Client: The site on this Gilliamella phage integrase central domain-containing protein is mostly helical, with greasy side chains lying among acids and bases. How does a nanobody cover the former while satisfying the latter?

The target sequence: MFFLSKLFKSTKPQTVNQWLDEYIKILDGRNLKPKTIEIKTYLIKVIRQQIGDNPLPQITPPDISKIIKIYTDQDKAPSAKCMYHLLKDVFREAYAHGWNDRNPAEP

The starting nanobody, numbered sequentially rather than by an antibody scheme: QVQLVESGGGLVQVGGSLRLSCVVSGSISRFDIMGWYRQAPGKRREMVADITFGGLTNYAGSVKGRFTISRDNAKKTSYLQMNNVKPEDTGVYYCRLSGSGSYWGQGTQVTVSS

A model of the two together, with the target as the first chain:
Amino acid sequence: MFFLSKLFKSTKPQTVNQWLDEYIKILDGRNLKPKTIEIKTYLIKVIRQQIGDNPLPQITPPDISKIIKIYTDQDKAPSAKCMYHLLKDVFREAYAHGWNDRNPAEP
Amino acid sequence: QVQLVESGGGLVQVGGSLRLSCVVSGSISRFDIMGWYRQAPGKRREMVADITFGGLTNYAGSVKGRFTISRDNAKKTSYLQMNNVKPEDTGVYYCRLSGSGSYWGQGTQVTVSS
């Protein structure tokens, strides 16, 4: 796989923050409504605060649950649902790129 | 590849006004937050204000009601309007672009004189 990584001129992300930098480029290519962009912008900020410095392949289901608990502890079920869907997509894309062995947001 | 250039710093009298500008060269994402931070000598760099692509703002308590952040997405520029400045507003002001990366300007000095 040396040719593919060199051709893309991208570095394999080591941390969640480095992956999120690339994930945002993927997200920016989607046809999203302005309100969705605003919501995801703040949710990504929370993800960075909680696990941004963590090694990307070492994220576990408990790490995901801890982030969701921020919202359920505040009785914010709609926000918890939005965060869960975002985390699921973030790590689905990481898995699809081969950077994680599994999606930690899936059981 | 992404560079931020602040301008508009300088000397301003207590109670006066000053407007800072930050121009971004390179690509900006709709998920990028533009912000202003400041650092006084011997203190930690602190957030002053930030603004999303859609115009949602956040301010530090110490500047709320006196400072206004805005952005012009077409010009890739953010502005910090500083009104009714106080001596404690003295410091180096840095613009920041965060989201698809994390980038800082080199800073512009603001000095509030009595």
């Amino acid at each position: 796989m040396f040719f593919l990584s060199k051709l893309f001129k991208s570095t394999k992300p080591q941390t969640v923050n480095q992956w999120l930098d690339e994930y945002i480029k993927i997200l920016d290519g989607r046809n999203l409504k302005p309100k969705t962009i605003e919501i995801k912008t703040y949710l990504i900020k929370v993800i960075r605060q909680q696990i941004g410095d963590n090694p990307l392949p070492q994220i576990t289901p408990p790490d995901i649950s801890k982030i969701i608990k921020i919202y359920t502890d505040q009785d914010k079920a709609p926000s918890a649902k939005c965060m869960y869907h975002l985390l699921k997509d973030v790590f689905r894309e990481a898995y699809a790129h081969g950077w994680n062995d599994r999606n930690p947001a899936e059981p | 590849q992404v560079q931020l250039v602040e301008s508009g710093g300088g000397l301003v009298q207590v109670g006066g006004s000053l407007r800072l500008s930050c121009v971004v060269s390179g690509s900006i994402s709709r998920f990028d937050i533009m912000g202003w931070y400041r650092q006084a000598p011997g203190k930690r760099r602190e957030m002053v204000a930030d603004i999303t692509f859609g115009g949602l703002t956040n301010y530090a308590g110490s500047v709320k009601g006196r400072f206004t952040i805005s952005r012009d997405n077409a010009k890739k520029t953010s502005y910090l309007q500083m009104n009714n400045v106080k001596p404690e507003d003295t410091g180096v002001y840095y613009c920041r672009l965060s989201g698809s990366g994390s980038y800082w300007g080199q800073g512009t000095q603001v000095t509030v004189s009595s």

Consultant: We can take that edit by edit. Every structure and binding effect here is computed, not measured. Each mutant is built on and compared with the incumbent, the best design so far.

Client: Suppose p.Asp50Ser and p.Ser100Gln go in. What happens to binding?

Consultant: It would probably weaken greatly. Asp50, in CDR2, forms a salt bridge with target Lys45, which neutral serine cannot replace. In CDR3, Ser100 rests against target Ile24, whereas glutamine only grazes that area. I suspect the lost charge pair, though neither edit is isolated.

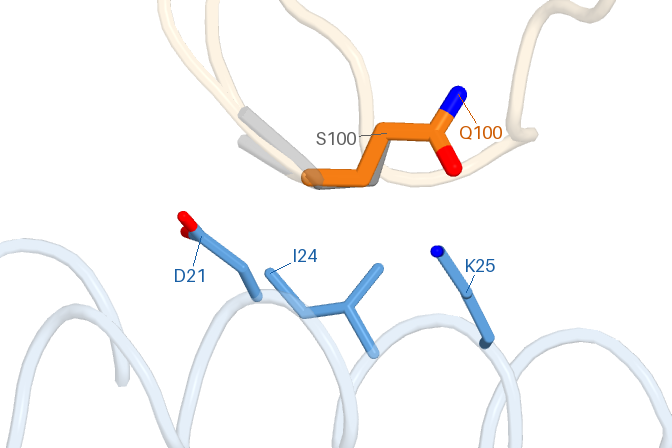
The p.Ser100Gln edit near target Asp21, Ile24 and Lys25, with the old side chain gray, the new one orange and target residues blue. Throughout, dashed lines are the polar contacts of just the one model drawn; only those that persist from model to model count as bonds in the text.

Client: Would skipping p.Phe53Tyr with p.Leu56Glu mean missing a better binder?

Consultant: No, predicted binding is about the same. CDR2 position 53 hardly engages the target either way. Glu56 keeps leucine's contact with target Tyr42 and adds one with target Glu38, where like charges may cancel any benefit.

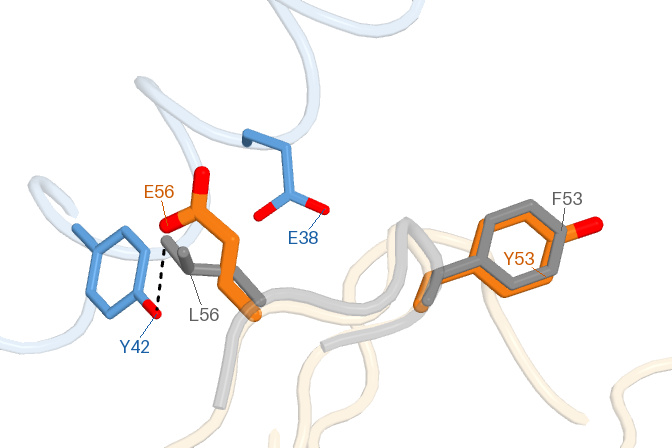
The p.Leu56Glu and p.Phe53Tyr edits beside target Glu38 and Tyr42.

Client: Which way would p.Leu56Arg move binding?

Consultant: Neither way, in the prediction. Arginine lies against target Tyr42 as leucine does, suggesting that a stretch of hydrocarbon suffices here, whatever the tip carries.

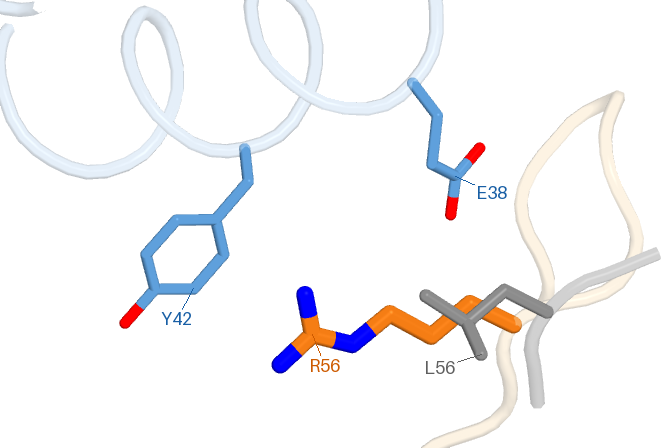
The p.Leu56Arg edit beside target Glu38 and Tyr42.

Client: Would p.Leu56Arg with p.Gly101Ser tighten or loosen the grip?

Consultant: Likely loosen it. Arg56 touches target Glu38 and Tyr42, but binder Gly54 loses its backbone hydrogen bond to Glu38. Since arginine alone is neutral, suspicion falls on Ser101 in CDR3, although it merely brushes target Asp21, as glycine does.

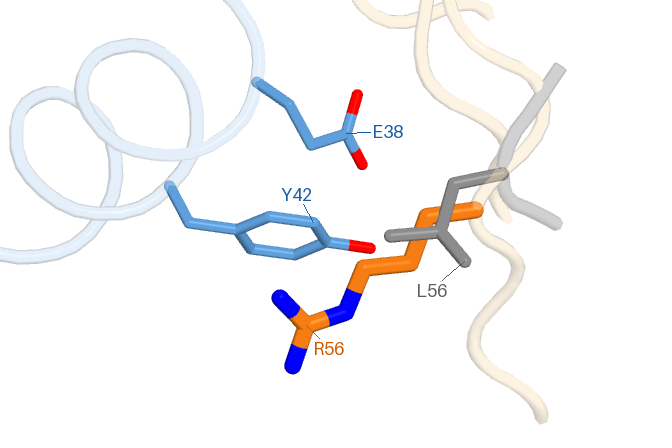
This mutant's p.Leu56Arg edit near target Glu38 and Tyr42.

Client: What do you predict for complex formation with p.Phe31Leu and p.Ser98Gln?

Consultant: It is predicted to be favoured, so this mutant becomes the incumbent. In CDR1, leucine keeps phenylalanine's contacts with target Ile24, Leu27 and Asp28 but gives up Leu32, Ile37 and Thr41. In CDR3, Gln98 reaches target Arg48, where serine has no steady partner. Binder Ile33 also gains target Lys45. Smaller bulk at 31 or longer reach at 98 could be responsible.

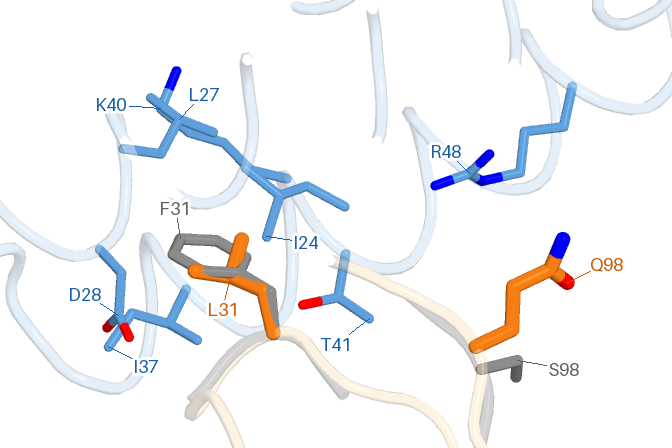
The p.Phe31Leu and p.Ser98Gln edits with target residues including Ile24, Leu27, Asp28 and Arg48.

Client: Do p.Gly54Tyr and p.Ser100Arg give better affinity than the incumbent has?

Consultant: No, poorer predicted affinity. Tyr54 trades the CDR2 backbone hydrogen bond to target Glu38 for contact with target Pro34, Ile37 and Glu38. Arg100 touches target Ile24 and Lys25 as serine does, but brings positive charge near that lysine. Either change might hurt.

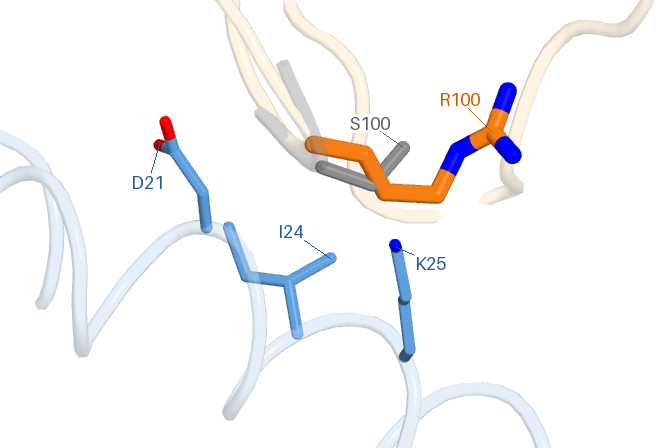
The p.Ser100Arg edit near target Asp21, Ile24 and Lys25.

Client: What if we introduce p.Asp50Thr and p.Gly54Ala?

Consultant: Binding would probably fall sharply. Threonine loses the salt bridge to target Lys45, and alanine touches target Glu38 without glycine's hydrogen bond. Binder Gln98 also leaves target Arg48. Two polar anchors go together, so I cannot apportion the loss.

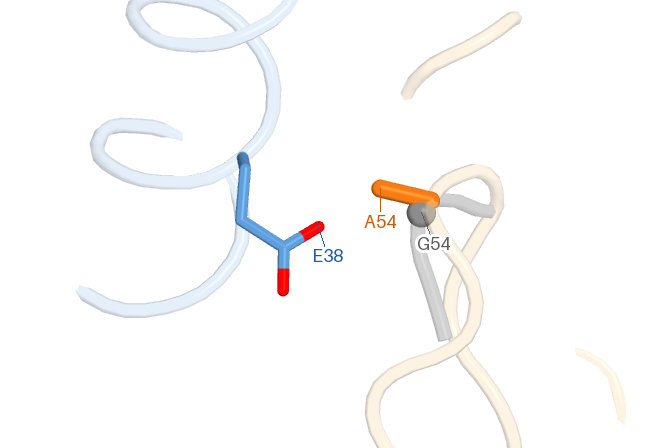
The p.Gly54Ala edit beside target Glu38.

Client: Would I miss anything by dropping p.Leu56Arg with p.Gly101Phe?

Consultant: No, predicted binding declines steeply. Arg56 settles on target Tyr42, while Phe101 gains contact with target Gln18 and a backbone hydrogen bond to Asp21. However, binder Ser29 loses its hydrogen bond to target Asp28. The bulky ring may shift the fit enough to outweigh its new contacts.

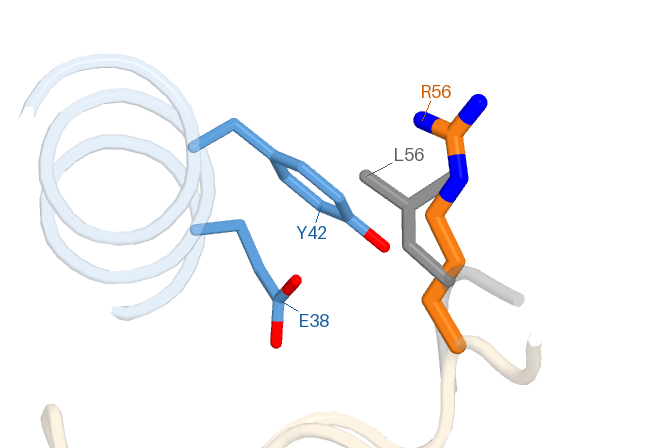
The p.Leu56Arg edit of this mutant, with target Glu38 and Tyr42.

Client: In what direction would p.Leu31Arg move binding?

Consultant: Far downward, by prediction, with no reliable placement of the binder. Leucine sits against target Ile24, Leu27 and Asp28. Despite that acid, the patch is largely greasy and probably a poor home for a charge.

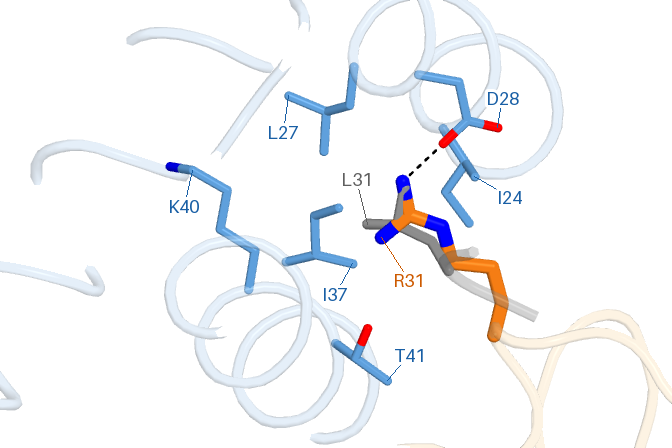
The p.Leu31Arg edit among target residues including Ile24, Leu27 and Asp28.

Client: Does p.Ser100Ala tighten or loosen the grip?

Consultant: Neither, likely. Alanine keeps the contacts with target Ile24 and Lys25, so serine's hydroxyl appears dispensable.

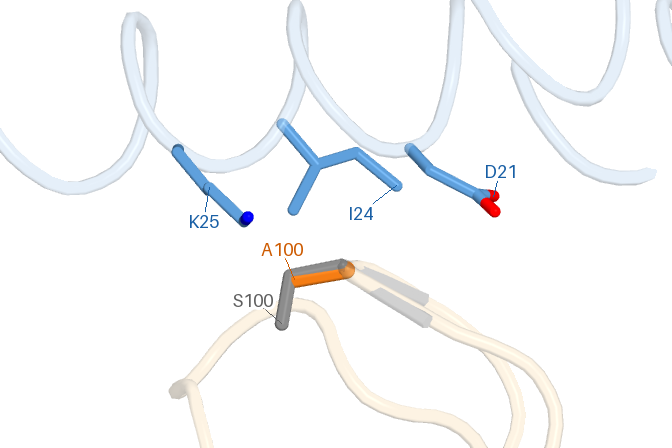
The p.Ser100Ala edit near target Asp21, Ile24 and Lys25.

Client: How would complex formation fare with p.Ser29Glu and p.Arg30Phe?

Consultant: It is predicted to be strongly disfavoured, and the docking becomes uncertain. In the incumbent's CDR1, Ser29 hydrogen-bonds to target Asp28, and Arg30 forms a salt bridge with it and bonds to nearby target backbone. Removing the positive partner while adding a negative neighbour plausibly repels that acid.

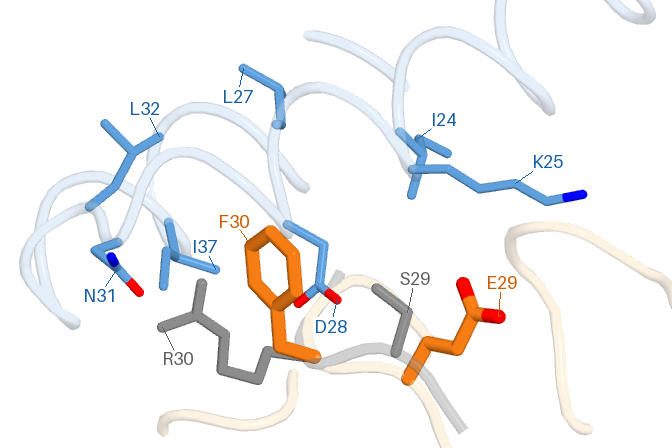
The p.Arg30Phe and p.Ser29Glu edits near target residues including Asp28, Leu32 and Ile37.

Client: Does p.Asp50Lys beat the incumbent's affinity?

Consultant: No, predicted affinity is much poorer, and no trustworthy arrangement emerges. A lysine replaces the acid facing target Lys45, presumably turning attraction into repulsion. This single edit supports the importance of Asp50.

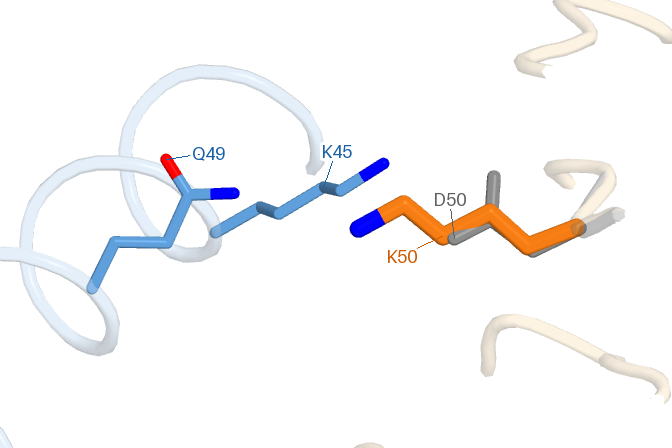
The p.Asp50Lys edit, laid onto the incumbent's pose, near target Lys45 and Gln49.

Client: Suppose we make p.Ile33Pro and p.Gly99Asn. What then?

Consultant: Binding would probably weaken a great deal. Proline in CDR1 keeps isoleucine's contact with target Thr41 but loses Lys45. Asn99 in CDR3 retains the backbone hydrogen bond to target Arg48 and adds contacts with Ile24 and Thr41, yet binder Gln98 slips off Arg48. Both edits restrict the backbone, which may distort these loops.

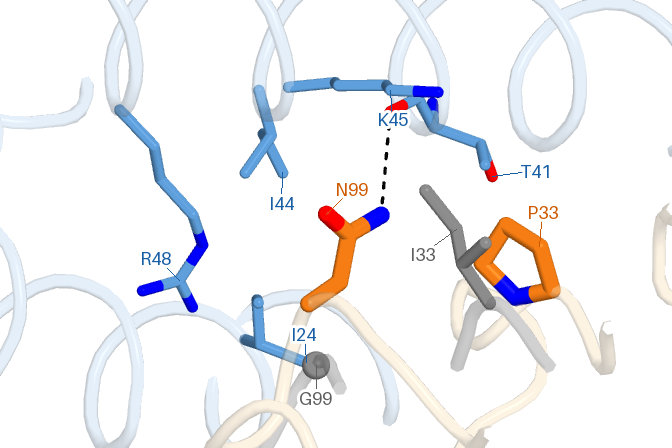
The p.Gly99Asn and p.Ile33Pro edits with target residues including Ile24, Thr41, Lys45 and Arg48.

Client: Would leaving out p.Asp32Ser mean missing a better binder?

Consultant: Yes, it is predicted to bind better and becomes the incumbent. Asp32 in CDR1 has no steady target contact, and serine only skims target Thr41. Binder Leu31 exchanges target Asp28 for Lys40. The contacts hardly explain the gain; perhaps shedding an unpaired charge helps.

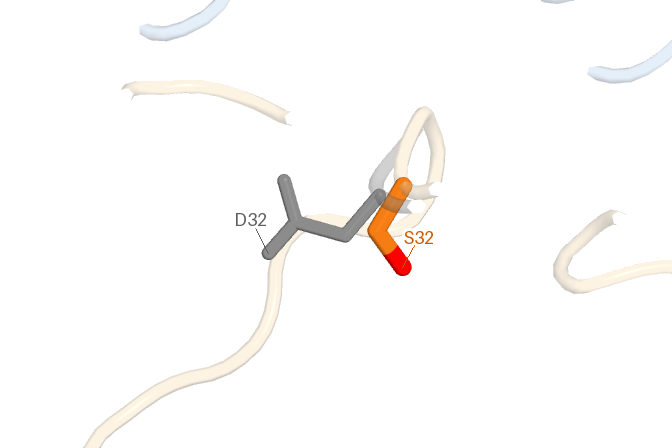
The p.Asp32Ser edit, with no target residue close enough to be drawn.

Client: Which way do p.Leu56Arg and p.Asn58Asp move binding?

Consultant: Upward, as modelled, making this mutant the incumbent. Arg56 preserves the contact with target Tyr42. In CDR2, Asn58 scarcely reaches target Lys45, but aspartate forms a salt bridge with it alongside binder Asp50. That is the likelier cause, given arginine's earlier neutrality, though Asp58 never appears alone.

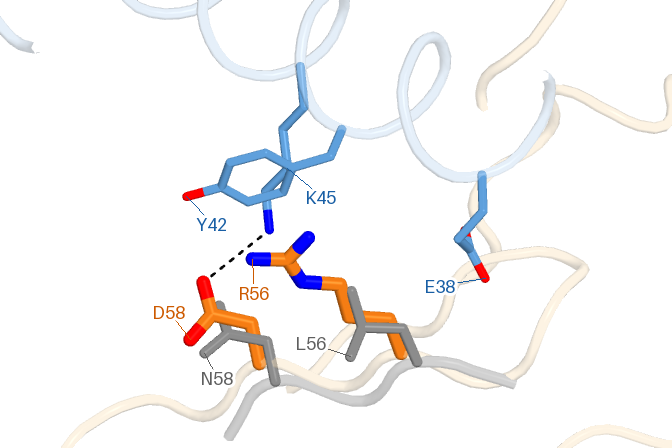
The p.Leu56Arg and p.Asn58Asp edits beside target Glu38, Tyr42 and Lys45.

Client: Would p.Asp50Thr with p.Gln98Phe tighten or loosen the grip?

Consultant: Likely loosen it considerably. Thr50 gives up target Lys45, Phe98 gives up target Arg48, and binder Gly54 loses its bond to target Glu38. Binder Arg30 regains bonds to target Asp28, but apparently neither that nor having Asp58 compensates.

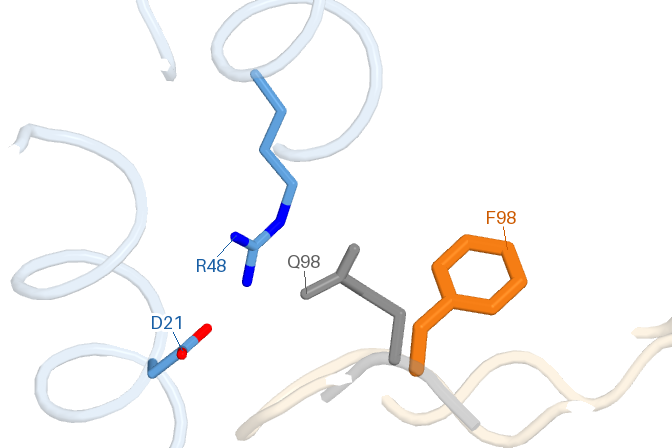
The p.Gln98Phe edit near target Asp21 and Arg48.

Client: What is the outlook for complex formation with p.Gly101His?

Consultant: It is predicted to be disfavoured. Histidine, like glycine, only grazes target Asp21, so contacts offer little explanation. Every replacement here accompanies a decline, hinting that CDR3 needs glycine's flexibility or small size.

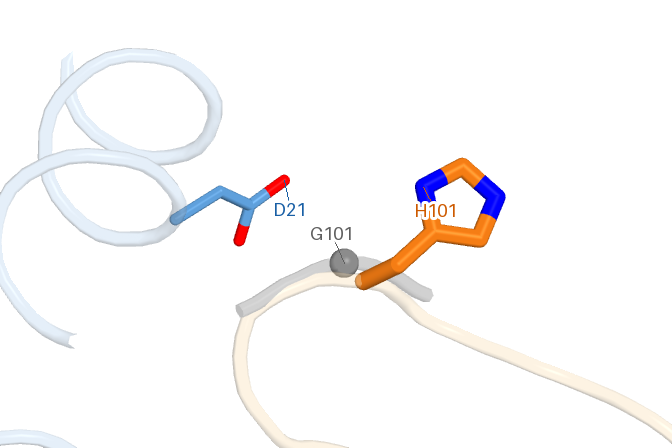
The p.Gly101His edit near target Asp21.

Client: Do p.Gly99Phe and p.Gly101Ser improve on the incumbent's affinity?

Consultant: No, predicted affinity is far poorer. Phe99 keeps the backbone bond to target Arg48 but gains nothing with its ring. Ser101 drifts from target Asp21, and binder Leu31 swaps target Lys40 for Asp28. Losing both glycines may strain CDR3.

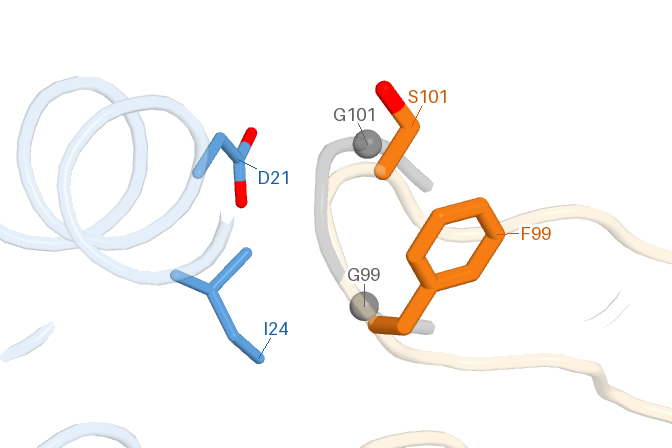
The p.Gly99Phe and p.Gly101Ser edits near target Asp21 and Ile24.

Client: Which design comes out best overall?

Consultant: The one carrying p.Phe31Leu, p.Asp32Ser, p.Leu56Arg, p.Asn58Asp and p.Ser98Gln. Its predicted binding is far better than the starting nanobody's, and its interface is confidently modelled.

Its sequence: QVQLVESGGGLVQVGGSLRLSCVVSGSISRLSIMGWYRQAPGKRREMVADITFGGRTDYAGSVKGRFTISRDNAKKTSYLQMNNVKPEDTGVYYCRLQGSGSYWGQGTQVTVSS

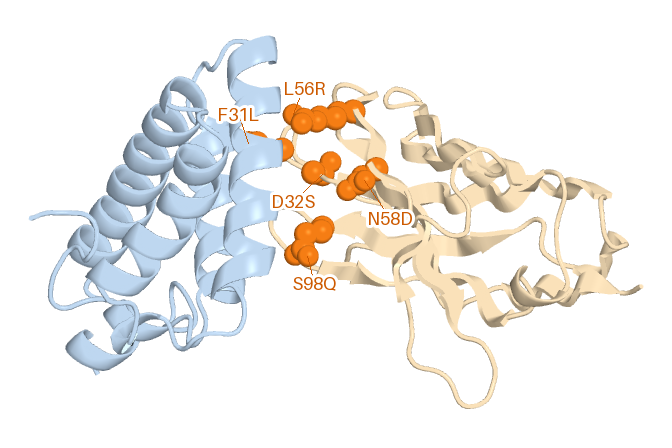
The whole final complex, with the target pale blue, the binder pale orange and side chains that differ from the start as orange spheres.

Client: So what does this target want from a binder?

Consultant: The predictions favour acids at binder positions 50 and 58 around target Lys45, and leucine at 31 against target Ile24 and Leu27. They favour keeping binder Ser29 bonded to target Asp28, Arg30 against target Ile37, and Ile33 across target Thr41 and Lys45. Binder Thr52 and the Gly54 backbone hold target Glu38, while binder Gln98 and the Gly99 backbone meet target Arg48.

On the binder, serine suits 32, serine or alanine suffices at 100, and 56 tolerates varied side chains against target Tyr42. The predictions argue against removing Asp50, putting arginine at 31, facing target Asp28 with an acid, or replacing the glycines at 54, 99 and 101, though several of those lessons rest on paired edits.